Student: What is the target?

Tutor: It is a bacterial HicA family toxin from a type II toxin-antitoxin system. The site spans strands, nearby loops and a helix. Both the complexes and the binding outcomes here are predictions from modelling, not measurements.

Student: The target sequence is: MPKAVEMWLWLEFLKAQGLVYIRTHASHDIYDRPDNSLLRNITVRPNKDDEVPMTHMKTSLQTLGLQMKDFTEWQKQRGKGNKKKKVVQPEKKATDSE

The starting design, a 67-residue minibinder, is: SLLKELLGAWAQGDAELFRDVAKEASAEVLAQVLAYIRVQGPTEAMSEEEHQDIVDLAKRALREQLQ

Folding the sequences together gives this model.
Amino acid sequence: MPKAVEMWLWLEFLKAQGLVYIRTHASHDIYDRPDNSLLRNITVRPNKDDEVPMTHMKTSLQTLGLQMKDFTEWQKQRGKGNKKKKVVQPEKKATDSE
Amino acid sequence: SLLKELLGAWAQGDAELFRDVAKEASAEVLAQVLAYIRVQGPTEAMSEEEHQDIVDLAKRALREQLQ
């Protein structure tokens, strides 16, 4: 059974996909690509320690043209970077799409 | 755009957000959203009942804009 993902980690993933904050409406933070190209916006609820429903992750991944494995692989690679150096920054490799 | 915000709220089954954004949307945007979501049916994030609730919210908001 997959483990629940906290909102702050999910948001980190969305930012890694190049999404930018658009605005907040009714306590929801709304995200899109910088070129406004998503077919539907992706929303993030305000409490960063709350768990993201799996179904919200799946629908957002569909919007991005991605699958859950893309998130889990990103998370794995993020953990490798943390082990080699400080917790904070993603790896600066030649390309994000390997 | 309010169109993409409505579609985003719908996709997550978020009737509260949908309702709030719909109050700002034009009749044209609401009609487009309504047509699209009725064709799509519910996403993984919602039951058929939750989907119908959002469809009903879109219909109500559209009627209010046309008054």
């Amino acid at each position: 059974m997959p483990k629940a993902v906290e909102m702050w980690l999910w948001l980190e993933f969305l930012k890694a996909q190049g999404l930018v904050y658009i605005r907040t409406h009714a306590s929801h933070d709304i995200y899109d690509r910088p070129d406004n190209s998503l077919l539907r916006n992706i929303t993030v609820r305000p409490n960063k320690d709350d768990e993201v429903p799996m179904t919200h992750m799946k629908t957002s991944l569909q919007t991005l043209g991605l699958q859950m494995k893309d998130f889990t692989e990103w998370q794995k690679q993020r953990g490798k970077g943390n082990k080699k150096k400080k917790v904070v920054q993603p790896e600066k490799k030649a390309t994000d799409s390997e | 755009s309010l169109l993409k915000e409505l579609l985003g709220a719908w996709a997550q089954g978020d009737a509260e957000l949908f309702r709030d954004v719909a109050k700002e949307a034009s009749a044209e945007v609401l009609a487009q959203v309504l047509a699209y979501i009725r064709v799509q049916g519910p996403t993984e994030a919602m039951s058929e009942e939750e989907h119908q609730d959002i469809v009903d919210l879109a219909k109500r908001a559209l009627r209010e804009q046309l008054q």

In the binder's first helix, E5 forms a salt bridge with target R23, rests against I30 and hydrogen-bonds to N41 through its backbone. What does E to K at position 5 do?

Tutor: The modelled interaction gets weaker, and no reliable placement emerges. Lysine would put a positive charge beside the target's arginine, probably turning attraction into repulsion.

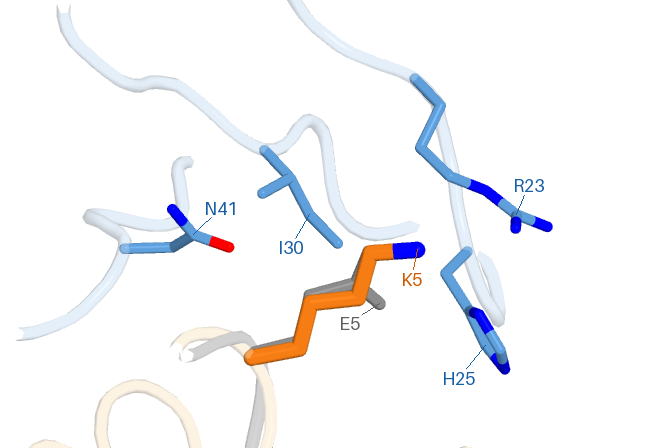
E to K at position 5 near target R23, H25, I30 and N41, with the old side chain gray, the new one orange and target residues blue. The close-ups each come from a single predicted structure, whose polar contacts are dashed; only those that persist from model to model count as bonds in the text.

Student: Binder A11, in the same helix, lies against target R40. What about A to D at position 11?

Tutor: That is predicted to be tolerated, with no real gain. Aspartate adds a salt bridge to R40 and touches target T59, but the cost of shedding water may offset this. The starting design remains the current lead.

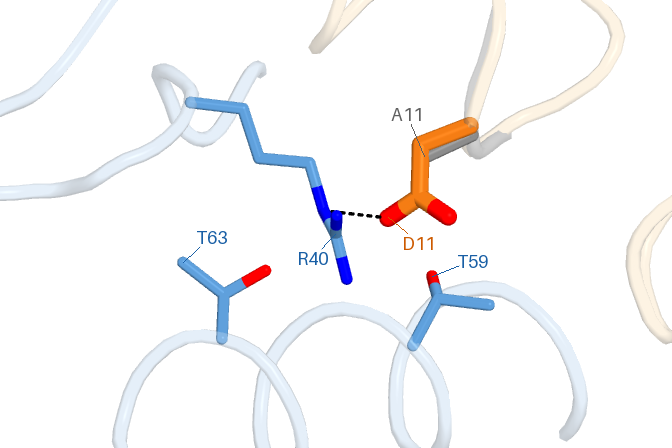
A to D at position 11, with target R40, T59 and T63.

Student: And E to H at position 5, replacing the partner of target R23?

Tutor: It is a poorer predicted binder, with an uncertain position on the target. Histidine is mostly neutral, so it presumably cannot supply the charge pairing.

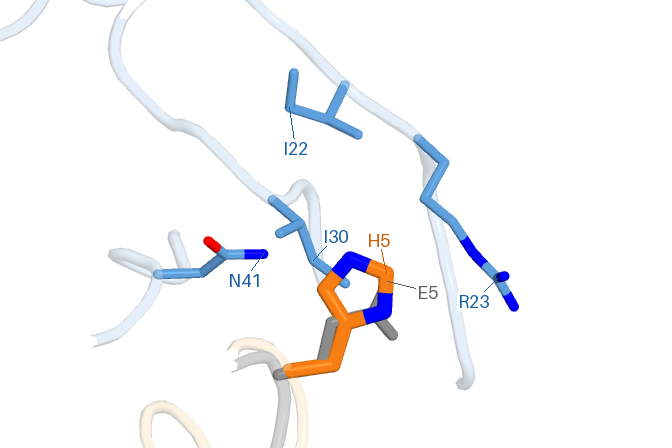
E to H at position 5, with target R23, I30 and N41.

Student: E24, in the binder's second helix, also pairs with target R23. How does E to I at position 24 fare?

Tutor: It is about level by the score and is not kept. Isoleucine trades the salt bridge for contact with target H25, so this second pairing with R23 seems dispensable.

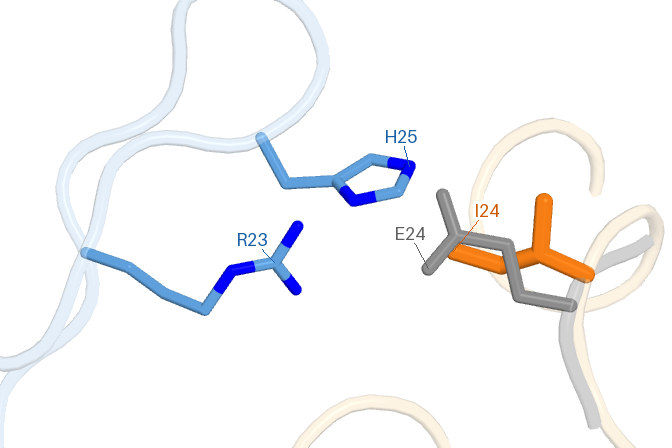
E to I at position 24, with target R23 and H25.

Student: Suppose the next step is E to N at position 5, beside target R23 and I30.

Tutor: That design is less likely to bind, by the model, which cannot place it with confidence. Asparagine is shorter and uncharged, suggesting that polarity alone is insufficient.

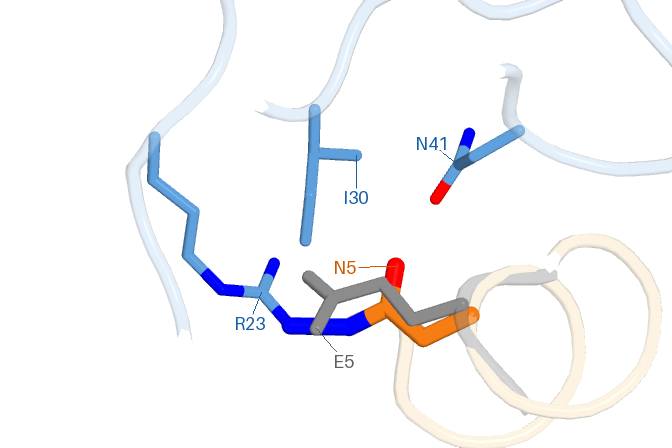
E to N at position 5, with target R23, I30 and N41.

Student: Now combine K to Y at position 4, E to N at position 5 and V to S at position 21. Binder K4 pairs with target D32, hydrogen-bonds to the backbones of N36, L38 and N41, and lies along R40. E5 pairs with target R23, and V21 touches target H25.

Tutor: The modelled interaction gets much weaker, leaving no dependable arrangement. The drop exceeds that of N5 alone. Losing lysine's charged tip is a plausible cause, but its effect cannot be separated from that of S21.

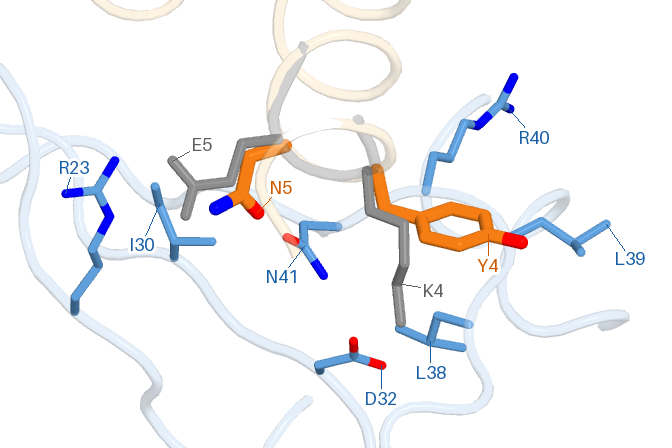
K to Y at position 4 and E to N at position 5, laid onto the earlier pose, with target R23, D32, R40 and N41.

Student: What of E to Y at position 5, G to S at position 8 and T to D at position 43? Besides E5's salt bridge, binder G8 grazes target R40 and N41, and the binder's own T43, in a loop, grazes target T59.

Tutor: Together they are predicted to be very damaging, and the docking is unresolved. The charge pair is gone and serine might crowd a close approach, though no single replacement can be blamed.

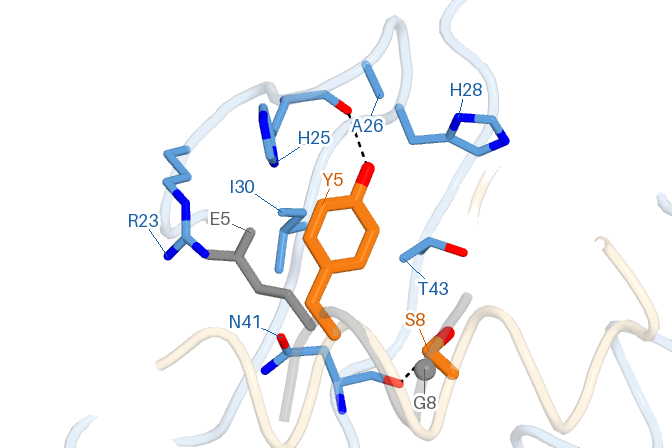
E to Y at position 5 and G to S at position 8, with target R23, H25, I30 and N41.

Student: And E to Y at position 5 alone, against target R23 and I30?

Tutor: It is inferior by the score, again without a trustworthy pose. A bulky neutral ring seems a poor substitute for the acid. The loss is smaller than in the previous step, so the other two replacements apparently add harm between them.

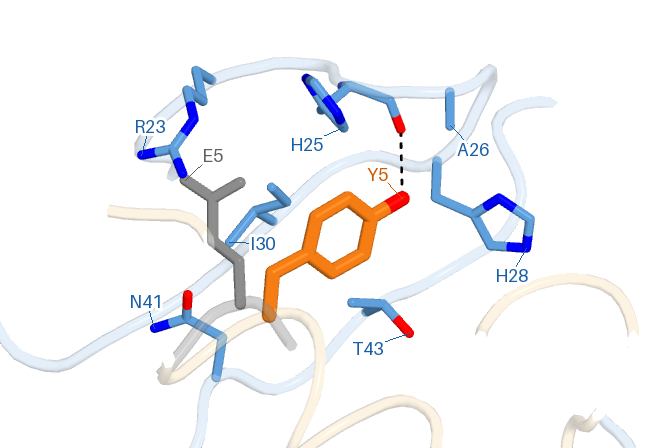
E to Y at position 5, with target R23, H25, I30 and N41.

Student: Consider E to S at position 5, D to W at position 20 and A to Y at position 45. E5 pairs with target R23. Binder D20 touches target A26 and hydrogen-bonds to H25 through its backbone, while binder A45 meets target T55.

Tutor: This is a poorer predicted binder, and its placement is unclear. Losing the acid at position 5 could be enough, so we learn little about the two aromatics.

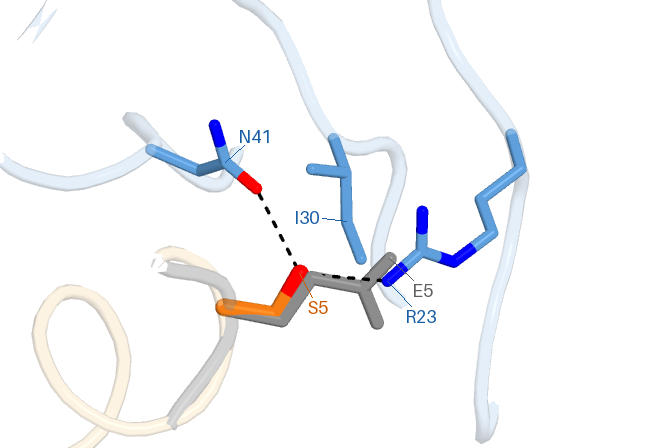
E to S at position 5, with target R23, I30 and N41.

Student: How about L to I at position 7, G to S at position 8 and Q to D at position 12? Binder L7 leans on target R40, and G8 skims R40 and N41. Binder Q12 hydrogen-bonds to target T43's side chain and backbone, and sits against H56, bonding to it through its own backbone.

Tutor: The modelled interaction gets weaker, with no convincing fit. Aspartate cannot donate hydrogen bonds as glutamine does, which may matter, but the three effects are entangled.

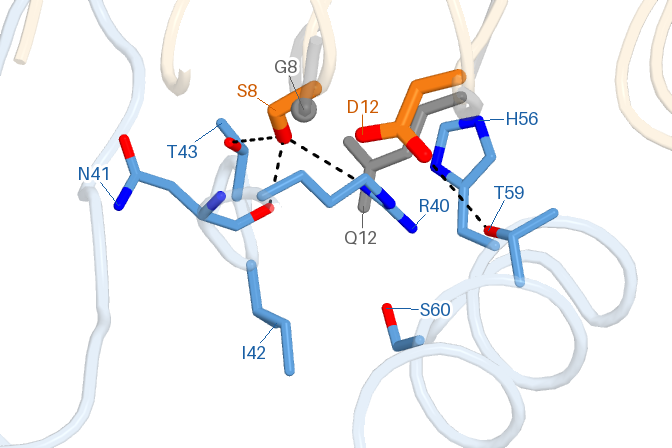
Q to D at position 12 and G to S at position 8, with target R40, N41, T43 and H56.

Student: Binder L17, in the second helix, touches target H25, H28 and T43. What follows from L to F at position 17?

Tutor: The modelled interaction gets stronger, and this becomes the current lead. Phenylalanine keeps those contacts and reaches target A26 and I30. Its broad ring probably covers this patch of the strands more fully.

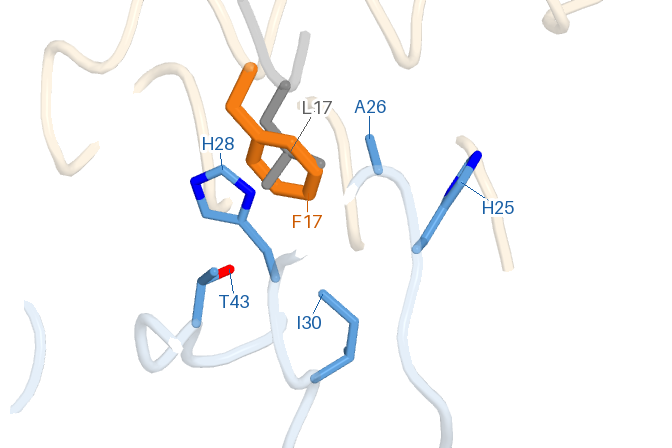
L to F at position 17, with target H25, A26, H28, I30 and T43.

Student: In the current lead, binder E5 pairs with target R23, hydrogen-bonds to H25 and touches I30. What about E to D at position 5?

Tutor: It is far less likely to bind, by the model. Aspartate retains the salt bridge and bonds to target N41, while binder Q12 gains a bond to target H56. However, D5 misses H25 and I30, and binder F17 loses I30 too. Reach appears to matter as well as charge.

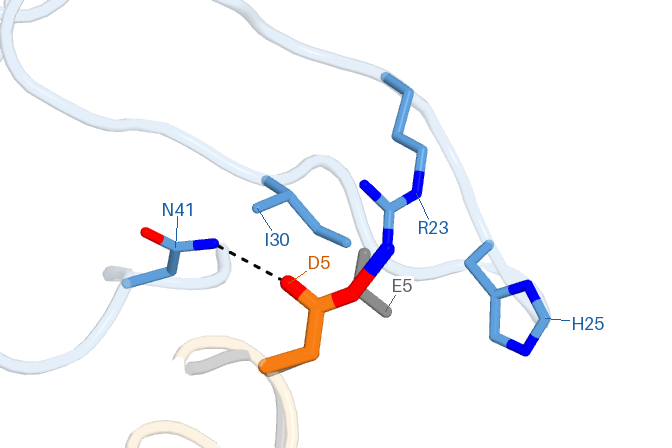
E to D at position 5, with target R23, H25, I30 and N41.

Student: Take K to L at position 4, L to F at position 7 and Q to P at position 12. Binder K4 holds target D32 and the adjoining loop, L7 meets target R40, and Q12 bonds to target T43 and H56.

Tutor: The result is a much poorer predicted binder that the model cannot seat reliably. Leucine cannot form lysine's salt bridge, and proline may distort the helix, though neither is isolated here.

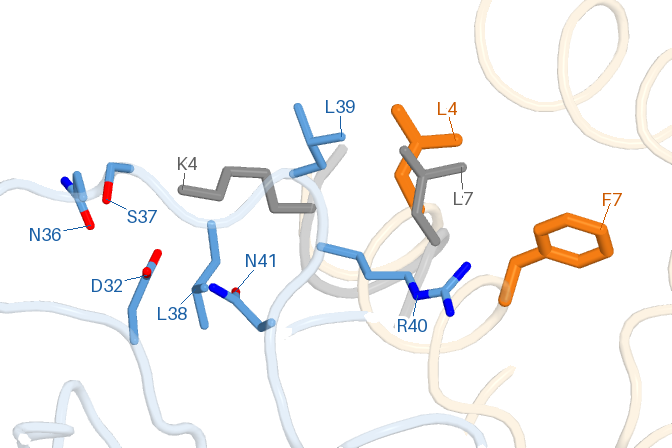
K to L at position 4 and L to F at position 7, laid onto the earlier pose, with target D32, N36, L38 and R40.

Student: What happens with E to M at position 5, where glutamate engages target R23, H25 and I30?

Tutor: It is predicted to be damaging. Methionine touches H25 and I30 but loses the salt bridge and hydrogen bond, and binder V21 loses target H25. Length without charge seems inadequate too.

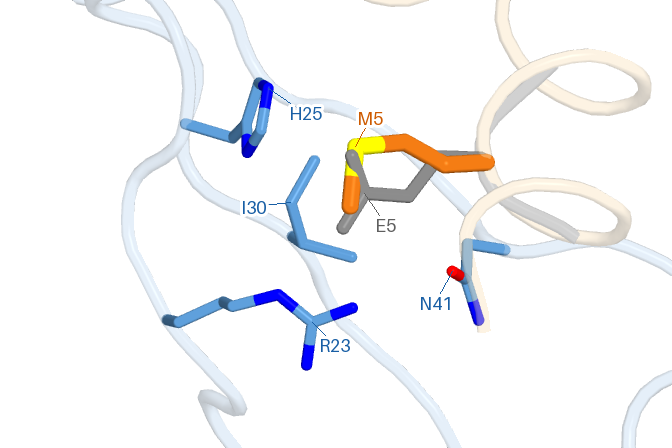
E to M at position 5, with target R23, H25, I30 and N41.

Student: Next come L to Q at position 2, F to Y at position 17 and E to K at position 44. Binder L2 brushes target R23 and H25, F17 covers the patch around target H28, and E44 brushes target T55 and K58.

Tutor: The set is far inferior by the score. Q2 and K44 make no lasting contact, and Y17 loses target H25 and I30. Binder Q12 loses its backbone bond to target H56, although K4 gains a bond to target N36 and A11 reaches target T59. Tyrosine's hydroxyl may displace the ring, but the other replacements could contribute.

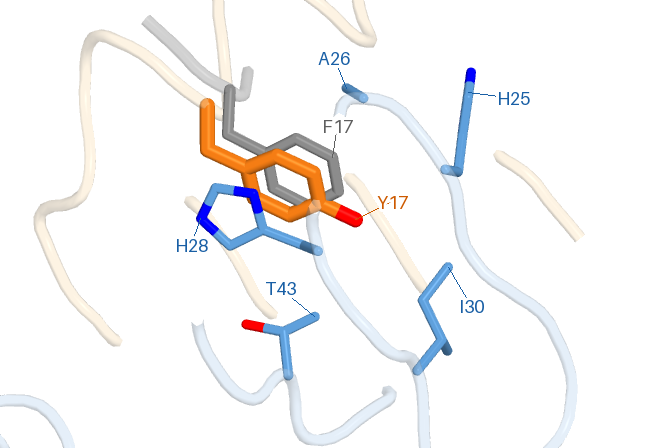
F to Y at position 17, with target H25, A26, H28, I30 and T43.

Student: What about Q to N at position 12, E to L at position 44 and E to Q at position 50? Binder Q12 bonds to target T43's backbone and to H56, E44 just reaches target T55 and K58, and E50, in the fourth helix, has no regular contact.

Tutor: This design is more likely to bind, by the model, and becomes the current lead. N12 hydrogen-bonds to target T43 and T59 while retaining H56. L44 only grazes target T55 and Q62, and Q50 stays clear. The shorter amide may fit better between the threonines, but credit belongs to the set.

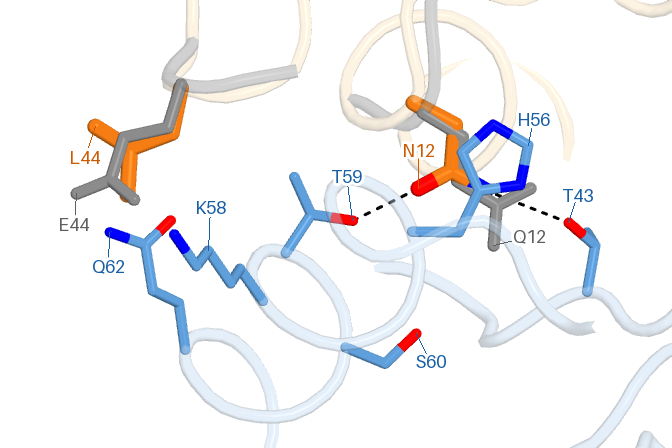
Q to N at position 12 and E to L at position 44, with target T43, H56, K58, T59 and Q62.

Student: Binder L3, in the first helix, has no persistent target contact. How does L to R at position 3 fare?

Tutor: It is predicted to be advantageous and joins the current lead. Arginine makes no persistent contact either, so the contacts do not explain the gain.

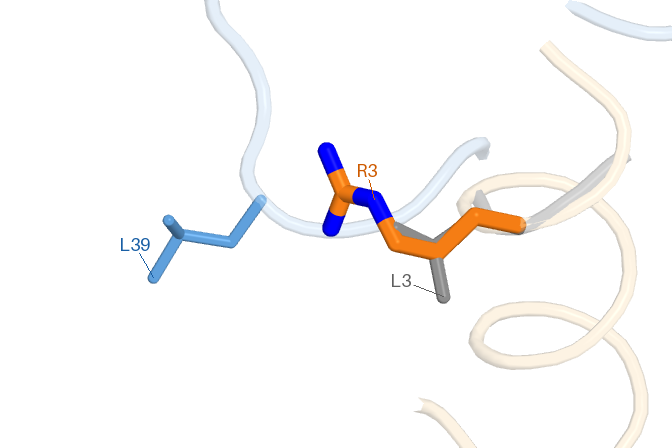
L to R at position 3, with target L39.

Student: Now take E to W at position 5, D to E at position 14 and V to I at position 21. Binder E5 engages target R23, H25 and I30, loop residue D14 hydrogen-bonds to target H28, and V21 touches target H25.

Tutor: The modelled interaction gets far weaker. W5 touches the same residues without the polar bonds, and I21 hardly reaches H25. E14 keeps H28 and adds target H56 and a salt bridge to target R45. Binder K4 loses target R40, and E24 loses a bond to target H25. Given the earlier steps, tryptophan is the likeliest cause, though it is not isolated.

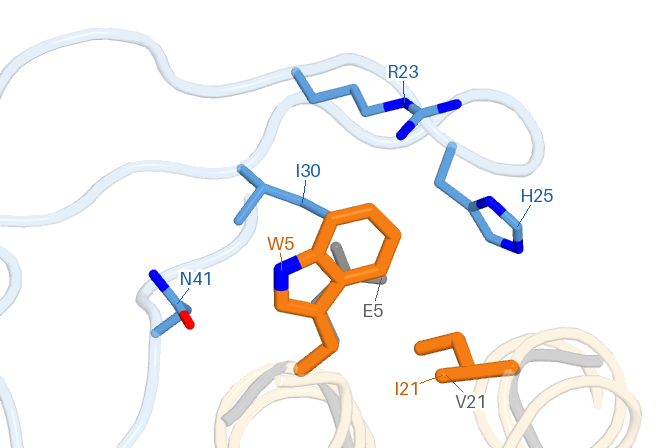
E to W at position 5 and V to I at position 21, with target R23, H25, I30 and N41.

Student: And N to V at position 12, where asparagine bonds to target T43, T59 and H56?

Tutor: That is predicted to be strongly damaging. Valine keeps the backbone bond to H56 and touches H56 and T59, but cannot hydrogen-bond to the threonines, which probably explains much of the loss. Binder K4 and L7 also lose target R40. New contacts from binder K4, D14 and A45 to target L39, R45 and T55, respectively, do not compensate.

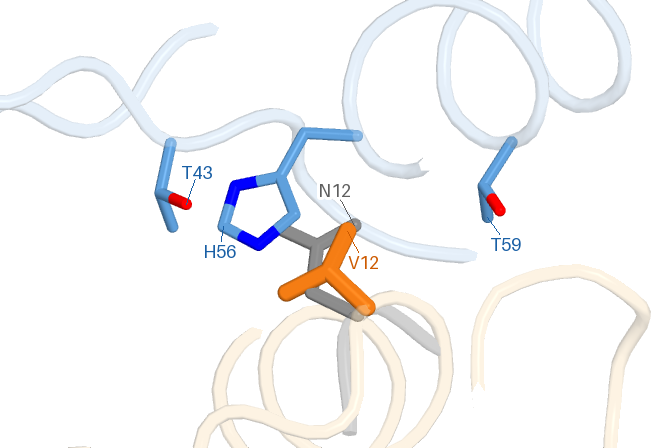
N to V at position 12, with target T43, H56 and T59.

Student: Which design is best overall?

Tutor: The one carrying R3, N12, F17, L44 and Q50. It is a far better predicted binder than the start, with a confidently modelled interface in which L44 rests against target K58.

Its sequence is: SLRKELLGAWANGDAEFFRDVAKEASAEVLAQVLAYIRVQGPTLAMSEEQHQDIVDLAKRALREQLQ

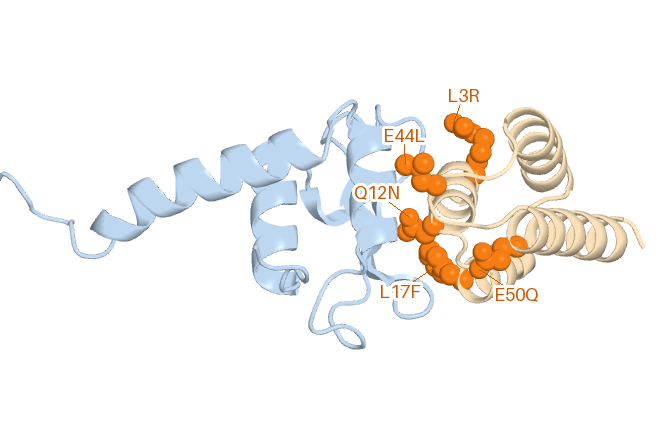
The final complex, with the target pale blue, the binder pale orange and side chains that differ from the start as orange spheres.

Student: So what does this target want from a binder?

Tutor: The predictions favor glutamate at binder position 5, with the charge and reach to engage target R23, H25 and I30. They favor phenylalanine at 17 over target A26, H28, I30 and T43, and an amide at 12, asparagine in the best design, bonding to target T43 and T59. Lysine at 4 suits target D32 and its adjoining loop, although it is only ever replaced in combination. Arginine at 3 helps for unclear reasons, while positions 11 and 24 show some latitude. The predictions argue against shortening, neutralizing or reversing the acid at 5, and against a nonpolar residue such as valine at 12.